# Mutating an antibody Fv against glutaredoxin-1

Our target was glutaredoxin-1: MSAKTFVDGLLKSHKVVVFSKSYCPYCHKARAALESQNIKPGAMEWVEIDNRPDCSEIQDYLQSITGARSVPRVFINQKFFGGGDDTAAAAKNGKLAQLLKEAQAI

The starting antibody Fv was: VH: QITLKESGPTLVKPTQTLTLTCTFSGFSFSTSYSIDSWIRQPPGKALEWLASIDKYGSKLNNPSLKSRLTVTKDTSKNQVVLTMTNMDPVDTATYYCARSALTPDGFFTLEIWGQGTLVTVSS VL: DIQMTQSPSSLSTSVGDRVTITCRASQDIDKFLAWYQQKPGKAPKLLIYAASNLQSGVASRFSGSGSGTDFTFTISSLQPEDVATYFCQQYLSFPYTFGQGTKLEIK

Computed backbone of the complex, before any changes:
């Protein structure tokens, strides 16, 4: 399965998708922000890519659609939202809750 | 308050497999997201990170020990288990389990530690 | 791996003195640095996270500063109960690594 097919399939089937590496503190920051939002069961797919054999290919595809290989890459309602700092800031100012409500993820 | 306690053998022969269990207890609900880690400290030496596992079973192993380490989590028993194969006298250390409780700052630091258990590897 | 180098390795000073310990990372770790206190025979205790944030329940005489590669830990006025080994830890890059420690004693 190509990285494009894998990523696009997840984006189509989940209201929130995060591509992450398990050791990354920016990913932990995004996780804490999203976990604070009471997201509906099944609405968020969290993908740890660091142990996948196709990790580099996934990052290449994410770069082509978001502009960066860096993690986390947070998608809401099939659209790229941001990285870890973006997600934490949006949690603090209420914009994350607004976007999640619009996506029917909360 | 969550407390952590390491249990397992204190004496192991070279080449044997070490299994250590970290048991979580307390009335408090665990945080919505947590990371649990195993850290060791040889006598008089620096701490060394071994392995971590998150709430959902995602794992990290120190690459210098990679094939020797297995970390697993049993949420029904509130336990995190470390298995380390092919023990050697250089692996003699105090072994700790610890939990990182995530905050709005989103970081990860070893906030809650067990008391530690000394494991001696000698023939 | 990111190497964490502490200075000094040991320090002997008097109650009431200001104590300064430094930690240098071999690579830029932004602010992802923690400081721990470890007393003999005890588990480490987290004092400071994100380079400068005081952990809840930790005395205000402890502080930290720095970013990038150079970090400083300070005790503003040393108390008898502060006799311990202090060490830093980076948590930006896998694998996470610890400094060798600074043993603090009272004259």
């Amino acid at each position: 399965m190509s990285a494009k097919t894998f990523v696009d399939g997840l984006l189509k089937s989940h209201k929130v998708v995060v591509f992450s590496k398990s050791y990354c503190p920016y990913c932990h920051k995004a996780r804490a922000a999203l976990e604070s939002q009471n997201i509906k069961p099944g609405a968020m797919e969290w993908v740890e890519i660091d142990n996948r054999p196709d990790c580099s290919e996934i990052q290449d595809y994410l770069q082509s659609i978001t502009g960066a290989r860096s993690v986390p890459r947070v998608f809401i309602n099939q659209k790229f939202f941001g990285g870890g700092d973006d997600t934490a800031a949006a949690a603090k100012n209420g914009k994350l809750a607004q976007l999640l409500k619009e996506a029917q993820a909360i | 308050q969550i407390t952590l306690k390491e249990s397992g053998p204190t004496l192991v022969k070279p080449t044997q497999t070490l299994t250590l269990t970290c048991t979580f207890s307390g009335f408090s609900f665990s945080t919505s997201y947590s990371i649990d880690s195993w850290i060791r400290q040889p006598p008089g030496k620096a701490l060394e990170w071994l392995a971590s596992i998150d709430k959902y079973g995602s794992k990290l192993n120190n690459p210098s020990l990679k094939s020797r380490l297995t970390v697993t989590k049993d949420t029904s028993k509130n336990q995190v288990v470390l298995t380390m194969t092919n023990m050697d006298p250089v692996d003699t250390a105090t072994y700790y389990c610890a939990r990182s409780a995530l905050t709005p700052d989103g970081f990860f630091t070893l906030e809650i530690w067990g008391q530690g258990t000394l494991v001696t590897v000698s023939s | 791996d990111i190497q964490m180098t502490q200075s000094p390795s040991s320090l002997s000073t008097s109650v009431g003195d200001r104590v300064t310990i430094t930690c240098r990372a071999s690579q830029d770790i932004d602010k992802f640095l923690a400081w721990y206190q470890q007393k003999p025979g005890k588990a480490p205790k987290l004092l400071i996270y994100a380079a400068s944030n005081l952990q809840s329940g930790v005395a205000s005489r402890f502080s930290g500063s720095g970013s990038g590669t150079d970090f400083t830990f300070t005790i503003s006025s040393l108390q008898p109960e502060d006799v311990a080994t202090y060490f830093c830890q980076q948590y930006l890059s896998f694998p996470y690594t610890f400094g060798q420690g600074t043993k603090l004693e009272i004259k």

Every structure and outcome here came from computed predictions of the interface, and no affinity was measured.

## Round 1: H:L102P

We began in CDR-H3 with H:L102P (H: and L: mark the heavy and light chains, target residues have no prefix, and each chain is numbered sequentially). The leucine had rested against the target's Ala32, in a helix.

The mutation was predicted to improve binding, and this design became the current lead. Proline made no lasting contact itself, but its neighbours did: H:Asp105 gained a backbone hydrogen bond to Lys29, H:Phe107 met Tyr26, and H:Phe108 reached Ala32. Meanwhile, L:Asp30 lost its hydrogen bond to Tyr26. Proline restricts the backbone, so it may have helped by reshaping the loop.

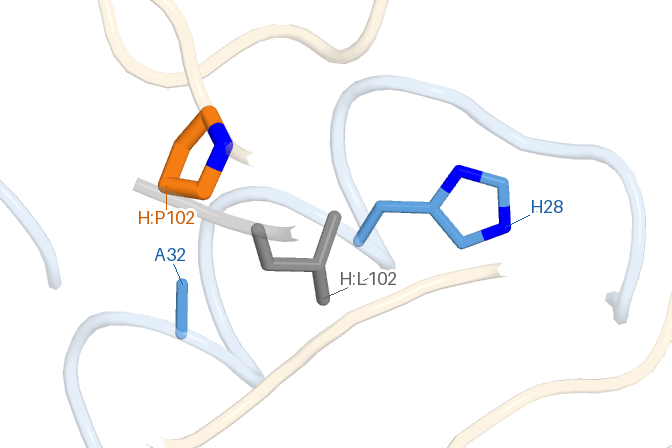
H:L102P near His28 and Ala32, with the old side chain gray, the new one orange and target residues blue. The close-ups each come from a single predicted structure, whose polar contacts are dashed; only those that persist from model to model count as bonds in the text.

## Round 2: H:G106R

Further along that loop, H:G106R put arginine in place of a glycine that only grazed Lys29.

Predicted affinity was far lower, and the current lead stayed. The variant could not be placed reliably on the target, so we had no new contacts to read. A positive charge beside a lysine was one plausible problem.

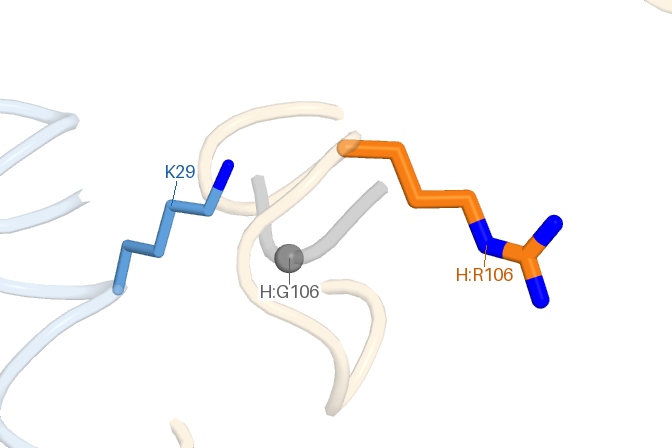
H:G106R beside Lys29, laid onto the earlier design's pose.

## Round 3: H:S32G

In CDR-H1, H:S32G removed a serine side chain that lay against Glu35.

The prediction was essentially unchanged, and the mutation was not kept. Glycine held no steady contact, which suggested that the serine's touch on Glu35 had been worth little.

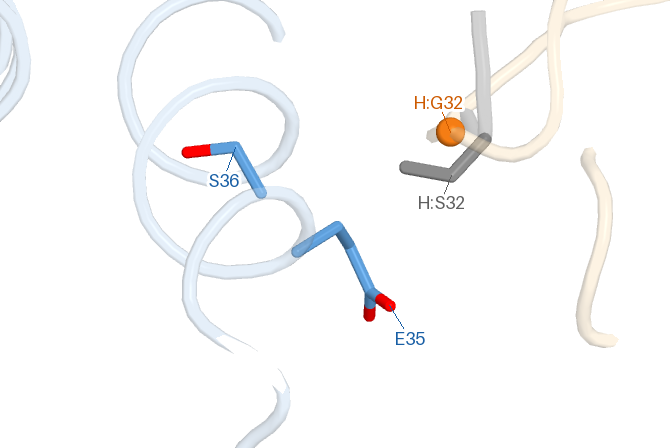
H:S32G with the target's Glu35 and Ser36.

## Round 4: L:F32L

Over on the light chain, L:F32L put leucine in place of the CDR-L1 phenylalanine that leaned on Tyr26.

This design came out about level with the current lead, which stayed. Leucine did not maintain the contact, and L:Tyr96 lost its hydrogen bond to the Tyr23 backbone, while the backbone of H:Pro104 gained one to Lys92. Perhaps these shifts balanced, or perhaps the ring had contributed little.

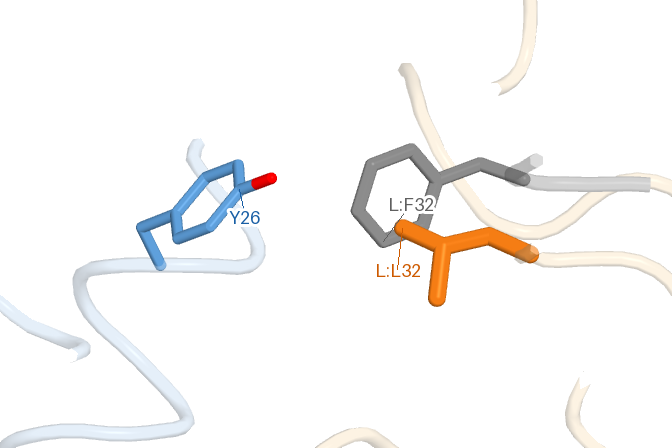
L:F32L with the target's Tyr26.

## Round 5: H:Y56R and H:S58K

Two CDR-H2 mutations arrived together, H:Y56R and H:S58K. The tyrosine had lain against Arg31 and Glu35 and hydrogen-bonded to the latter, while the serine had brushed Ser22 and Glu48.

The pair came out far behind in the prediction and was dropped. No trustworthy pose emerged. Losing the tyrosine's contacts or adding positive charge near Arg31 could have hurt, but this round could not separate the two mutations.

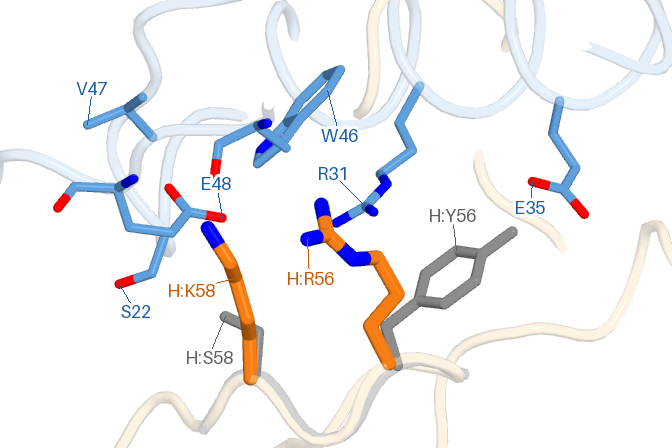
H:Y56R and H:S58K laid onto the earlier pose, near Ser22, Arg31, Glu35 and Glu48.

## Round 6: H:D105P

Back in CDR-H3, H:D105P replaced the aspartate whose backbone hydrogen-bonded to Lys29.

This was predicted to impair binding severely, so the aspartate remained. The modelled complex was too uncertain to interpret. We could only infer that another proline, directly after H:Pro104, might have denied the loop a shape it needed.

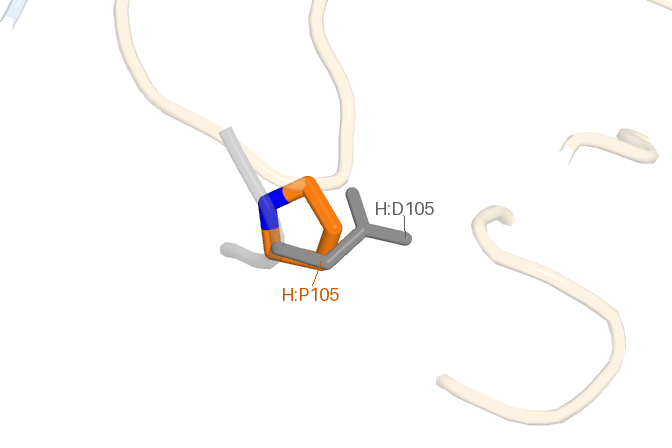
H:D105P, with no target residue close enough to be drawn.

## Round 7: H:S32H

With H:S32H, the CDR-H1 serine that touched Glu35 became a larger residue, histidine.

Predicted affinity hardly moved, and the current lead was retained. Like glycine, histidine found no stable partner, so this position seemed to matter little to the interface.

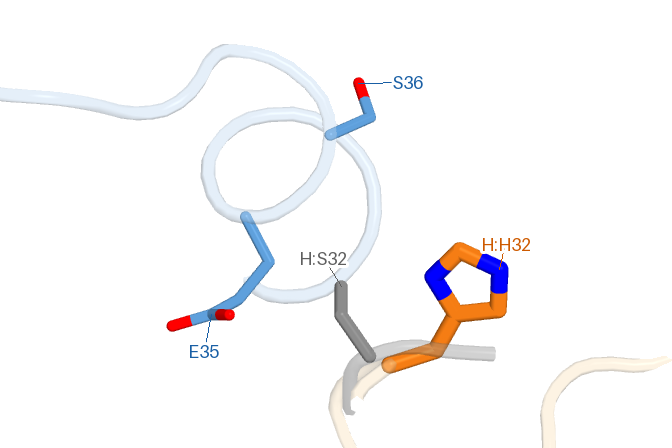
H:S32H with the target's Glu35 and Ser36.

## Round 8: L:F32W and L:Y96S

Next came L:F32W with L:Y96S. The phenylalanine had contacted Tyr26, and the tyrosine, in CDR-L3, had hydrogen-bonded to the backbone of Tyr23.

The design came out behind in the prediction, and neither mutation was kept. Tryptophan only skimmed Tyr26 and serine made no lasting contact, although the H:Pro104 backbone gained a hydrogen bond to Lys92. Weakening two light-chain contacts at once probably explained the decline, but we could not assign it to either mutation.

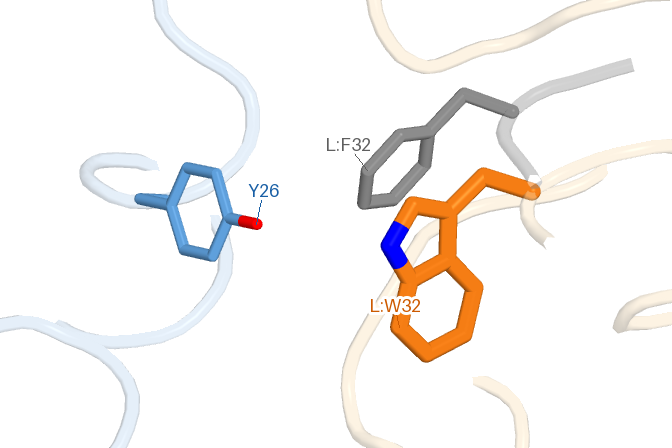
L:F32W with the target's Tyr26.

## Round 9: H:F108E

H:F108E exchanged a CDR-H3 phenylalanine for glutamate. The ring had sat against His28 and Ala32, one helical turn apart.

Predicted affinity was much lower, and the mutation was discarded. There was no dependable pose to inspect. Glutamate offers no flat, nonpolar face and is costly to remove from water, so it was probably a poor cover for this part of the helix.

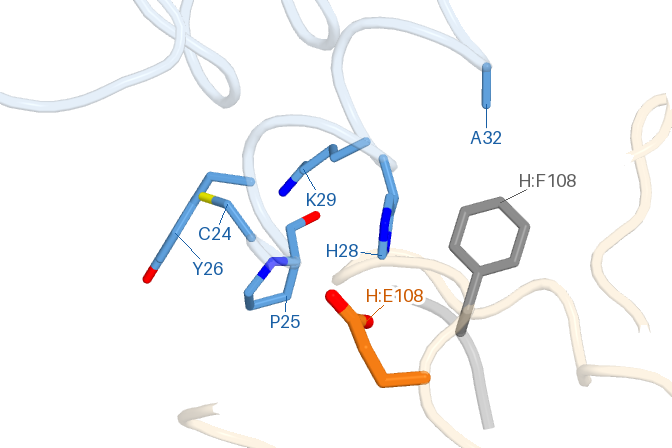
H:F108E laid onto the earlier pose, near His28, Lys29 and Ala32.

## Round 10: H:F107Y

Next door, H:F107Y added a hydroxyl to a ring that touched Pro25, Tyr26 and Lys29.

The prediction showed no real change, so phenylalanine stayed. Tyrosine kept only the Lys29 contact. Elsewhere, L:Asp30 regained its hydrogen bond to Tyr26 and H:Asp105 lost its backbone bond to Lys29, in what looked like an even trade.

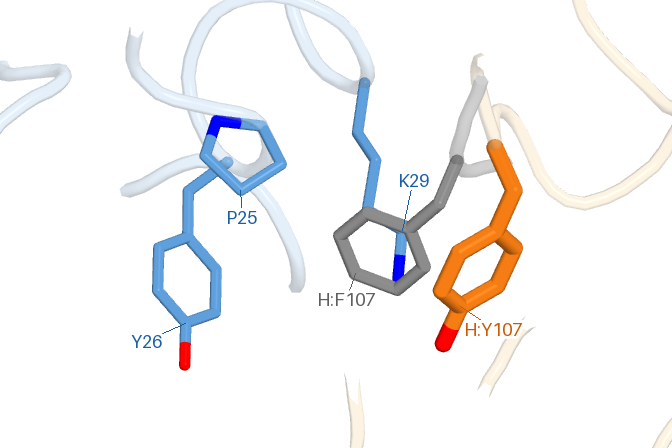
H:F107Y with Pro25, Tyr26 and Lys29.

## Round 11: H:G106F

H:G106F placed phenylalanine at the CDR-H3 glycine that had only glancing contact with Lys29.

This design came out ahead in the prediction and became the current lead. The ring reached Lys29, Ala32 and Ala33 on one helical stretch, and Ala88, Ala91 and Lys92 on another. L:Asp30 recovered its hydrogen bond to Tyr26, while H:Asp105 lost its bond to Lys29 and H:Phe107 left Pro25 and Tyr26.

Why might phenylalanine have suited a site where arginine had not? Alanine methyl groups and the hydrocarbon stems of lysines can form a nonpolar patch with a positive rim. A neutral ring could plausibly cover that patch without being repelled.

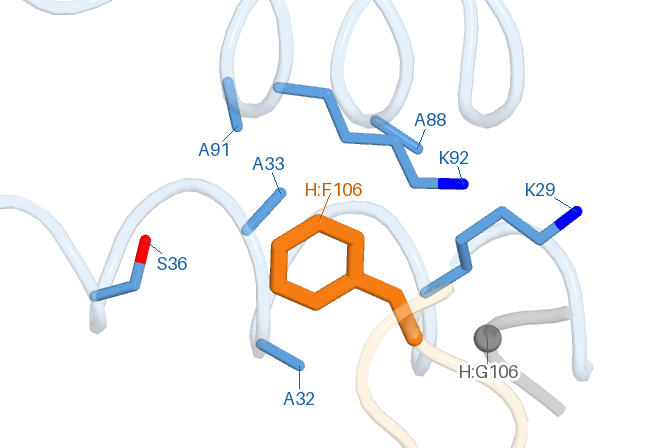
H:G106F among Lys29, Ala32, Ala33, Ala88, Ala91 and Lys92.

## Round 12: H:S32G

H:S32G came up again, now in a design where the serine had no steady contact with the target.

Predicted affinity was about the same, and the current lead stood. Glycine made no stable contact either, consistent with a position that had little to lose.

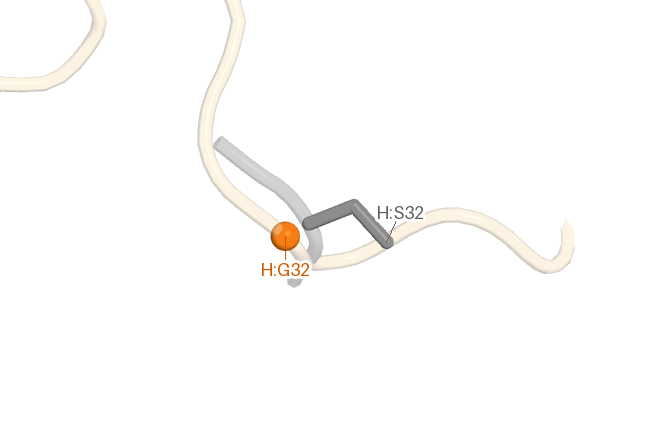
H:S32G, with no target residue near enough to be drawn.

## Round 13: H:P104Q

H:P104Q swapped in glutamine for a CDR-H3 proline that just reached Lys92.

The variant fell far behind in the prediction and was set aside. Glutamine touched Lys92 just as lightly, and H:Asp105 even gained a salt bridge to that lysine, so the contacts did not explain the result. The proline may have been holding the loop in a useful shape.

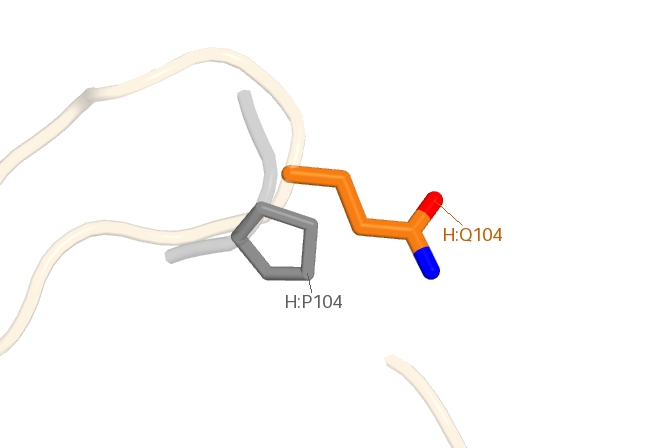
H:P104Q, with no target residue within drawing range.

## Round 14: H:S34T and H:L60F

This round combined H:S34T in CDR-H1 with H:L60F in CDR-H2. The serine had no regular target partner, while the leucine rested on the loop residues Ser22 and Tyr23.

Predicted affinity was higher, and both mutations entered the current lead. Threonine also lacked a steady contact, and phenylalanine kept the leucine's partners. Nearby, H:Tyr33 gained contact with His28, while H:Asp54 came close to the similarly charged Glu48. A broader ring on the target loop or a subtle shift in CDR-H1 might have helped, but neither mutation was tested alone.

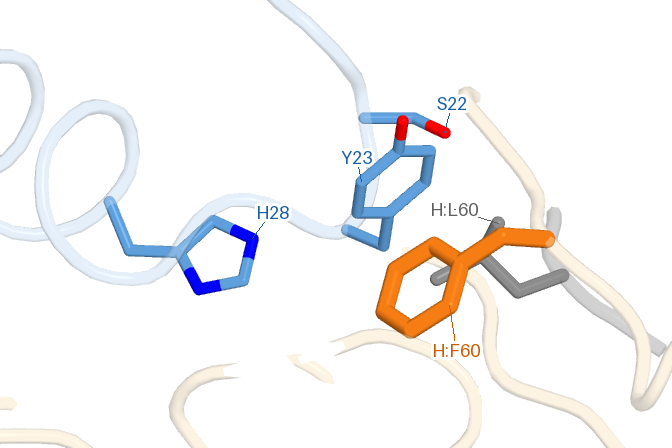
H:L60F with Ser22, Tyr23 and His28.

## Round 15: H:Y33D

H:Y33D put aspartate in place of the CDR-H1 tyrosine lying across His28 and Arg31.

The mutation was predicted to impair binding greatly, and the tyrosine stayed. Aspartate made only faint contact with His28, Arg31, Ala32 and Glu35. An acid near an arginine might sound attractive, but this one was probably too short to replace the ring's packing, and Glu35 may have repelled it.

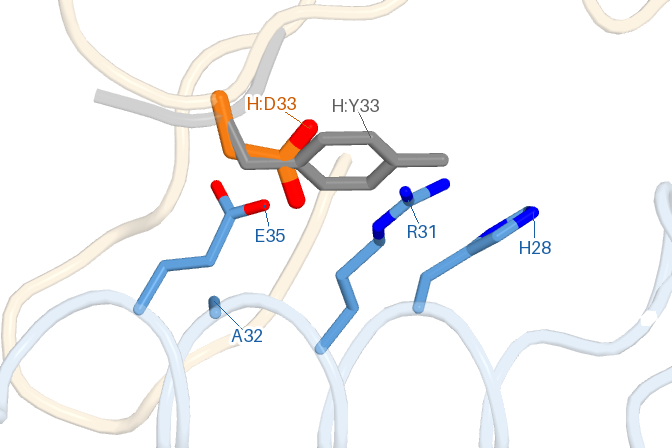
H:Y33D with His28, Arg31, Ala32 and Glu35.

## Round 16: H:F107Y

H:F107Y returned in a design where this CDR-H3 phenylalanine touched only Lys29.

The two designs were roughly tied in the prediction, so the mutation was not carried forward. Tyrosine preserved the packing and added a hydrogen bond to Lys29. That bond may simply have replaced ones to water, for little net gain.

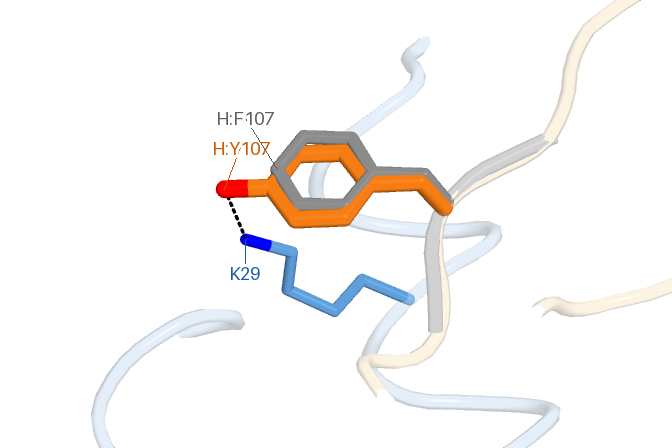
H:F107Y with the target's Lys29.

## Round 17: H:S58K

Now H:S58K appeared on its own. In the current lead, this CDR-H2 serine hydrogen-bonded to Glu48, on a target strand.

Predicted affinity was far lower, and serine was retained. Lysine formed no salt bridge with Glu48 and merely brushed Ser22 and Asn51. H:Asp54 moved away from Glu48 but lost its salt bridge to Arg31, L:Leu92 lost contact with Tyr26, and H:Lys55 gained a salt bridge to Glu35. The long side chain apparently unsettled a polar network that serine had fitted. It may also have contributed to the decline in round 5.

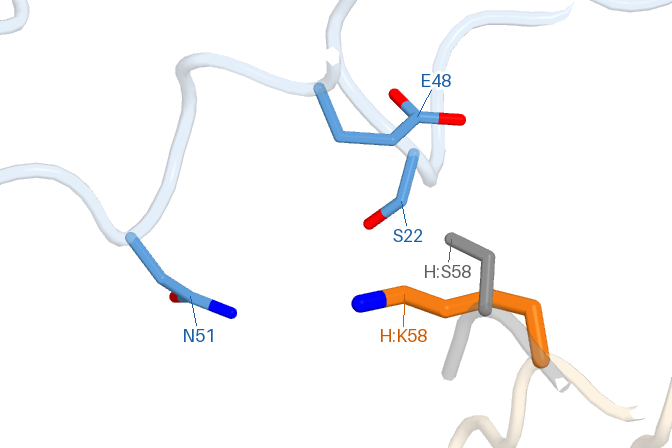
H:S58K with Ser22, Glu48 and Asn51.

## Round 18: H:K55N and H:F106E

H:K55N in CDR-H2 came with H:F106E in CDR-H3. The lysine had scarcely touched Glu35, whereas the phenylalanine had covered the alanine-rich patch between Lys29 and Lys92.

The pair came out far behind in the prediction, leaving the current lead in place. No reliable pose was found. Losing the ring seemed the likelier cause, since glutamate would suit the alanines poorly even with lysines nearby, but H:K55N could not be excluded.

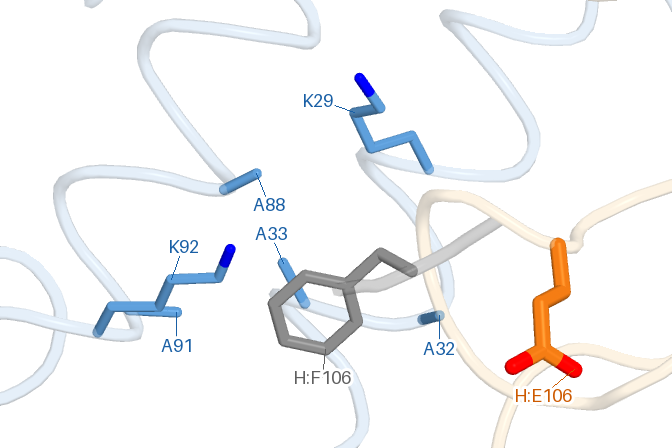
H:F106E laid onto the earlier pose, among Lys29, Ala32, Ala33, Ala88, Ala91 and Lys92.

## The final design and what the predictions favored

The best design was the one from round 14, carrying H:S34T, H:L60F, H:L102P and H:G106F. It came out far ahead of the start in the prediction, with a confidently modelled interface.

Its sequence was: VH: QITLKESGPTLVKPTQTLTLTCTFSGFSFSTSYTIDSWIRQPPGKALEWLASIDKYGSKFNNPSLKSRLTVTKDTSKNQVVLTMTNMDPVDTATYYCARSAPTPDFFFTLEIWGQGTLVTVSS VL: DIQMTQSPSSLSTSVGDRVTITCRASQDIDKFLAWYQQKPGKAPKLLIYAASNLQSGVASRFSGSGSGTDFTFTISSLQPEDVATYFCQQYLSFPYTFGQGTKLEIK

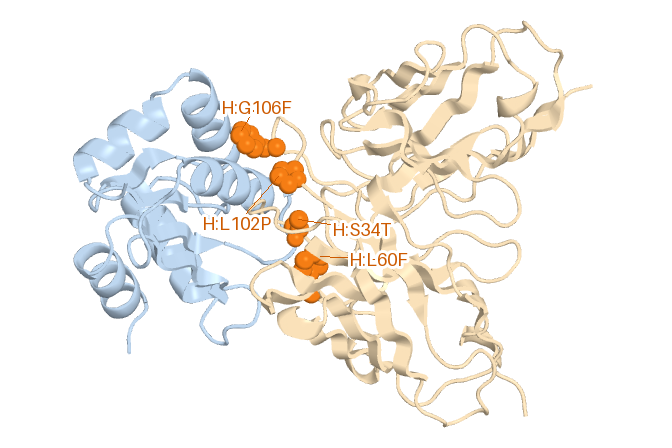
The whole final complex, with the target pale blue, the binder pale orange and side chains that differ from the start as orange spheres.

So what did this target want? Above all, the predictions favored aromatic side chains against its helices: H:Phe106 over the alanine-rich patch, H:Phe108 on His28 and Ala32, and H:Tyr33 across His28 and Arg31. H:Tyr56 on Arg31 and Glu35, and H:Phe60 on the loop at Ser22 and Tyr23, added more aromatic contact, though each position was changed only in a pair.

In CDR-H3, the predictions favored H:Pro102, which touched Ala32 in the final model, and H:Pro104, probably both for loop shape. Beside Glu48, they preferred the small, hydrogen-bonding H:Ser58 to lysine. H:Asp54 paired with Arg31, and the unchanged light chain covered Tyr23, Pro25 and Tyr26, with hydrogen bonds from L:Asp30 and L:Tyr96. There was latitude at H:Ser32, and H:Phe107 tolerated tyrosine, as L:Phe32 did leucine.

The predictions argued against replacing the helix-facing rings with charged residues, putting proline in place of H:Asp105, or weakening both light-chain contacts at L:Phe32 and L:Tyr96. An opposite charge nearby was not enough to justify a mutation. What they favored was close aromatic packing, supported by polar residues that fitted their sites.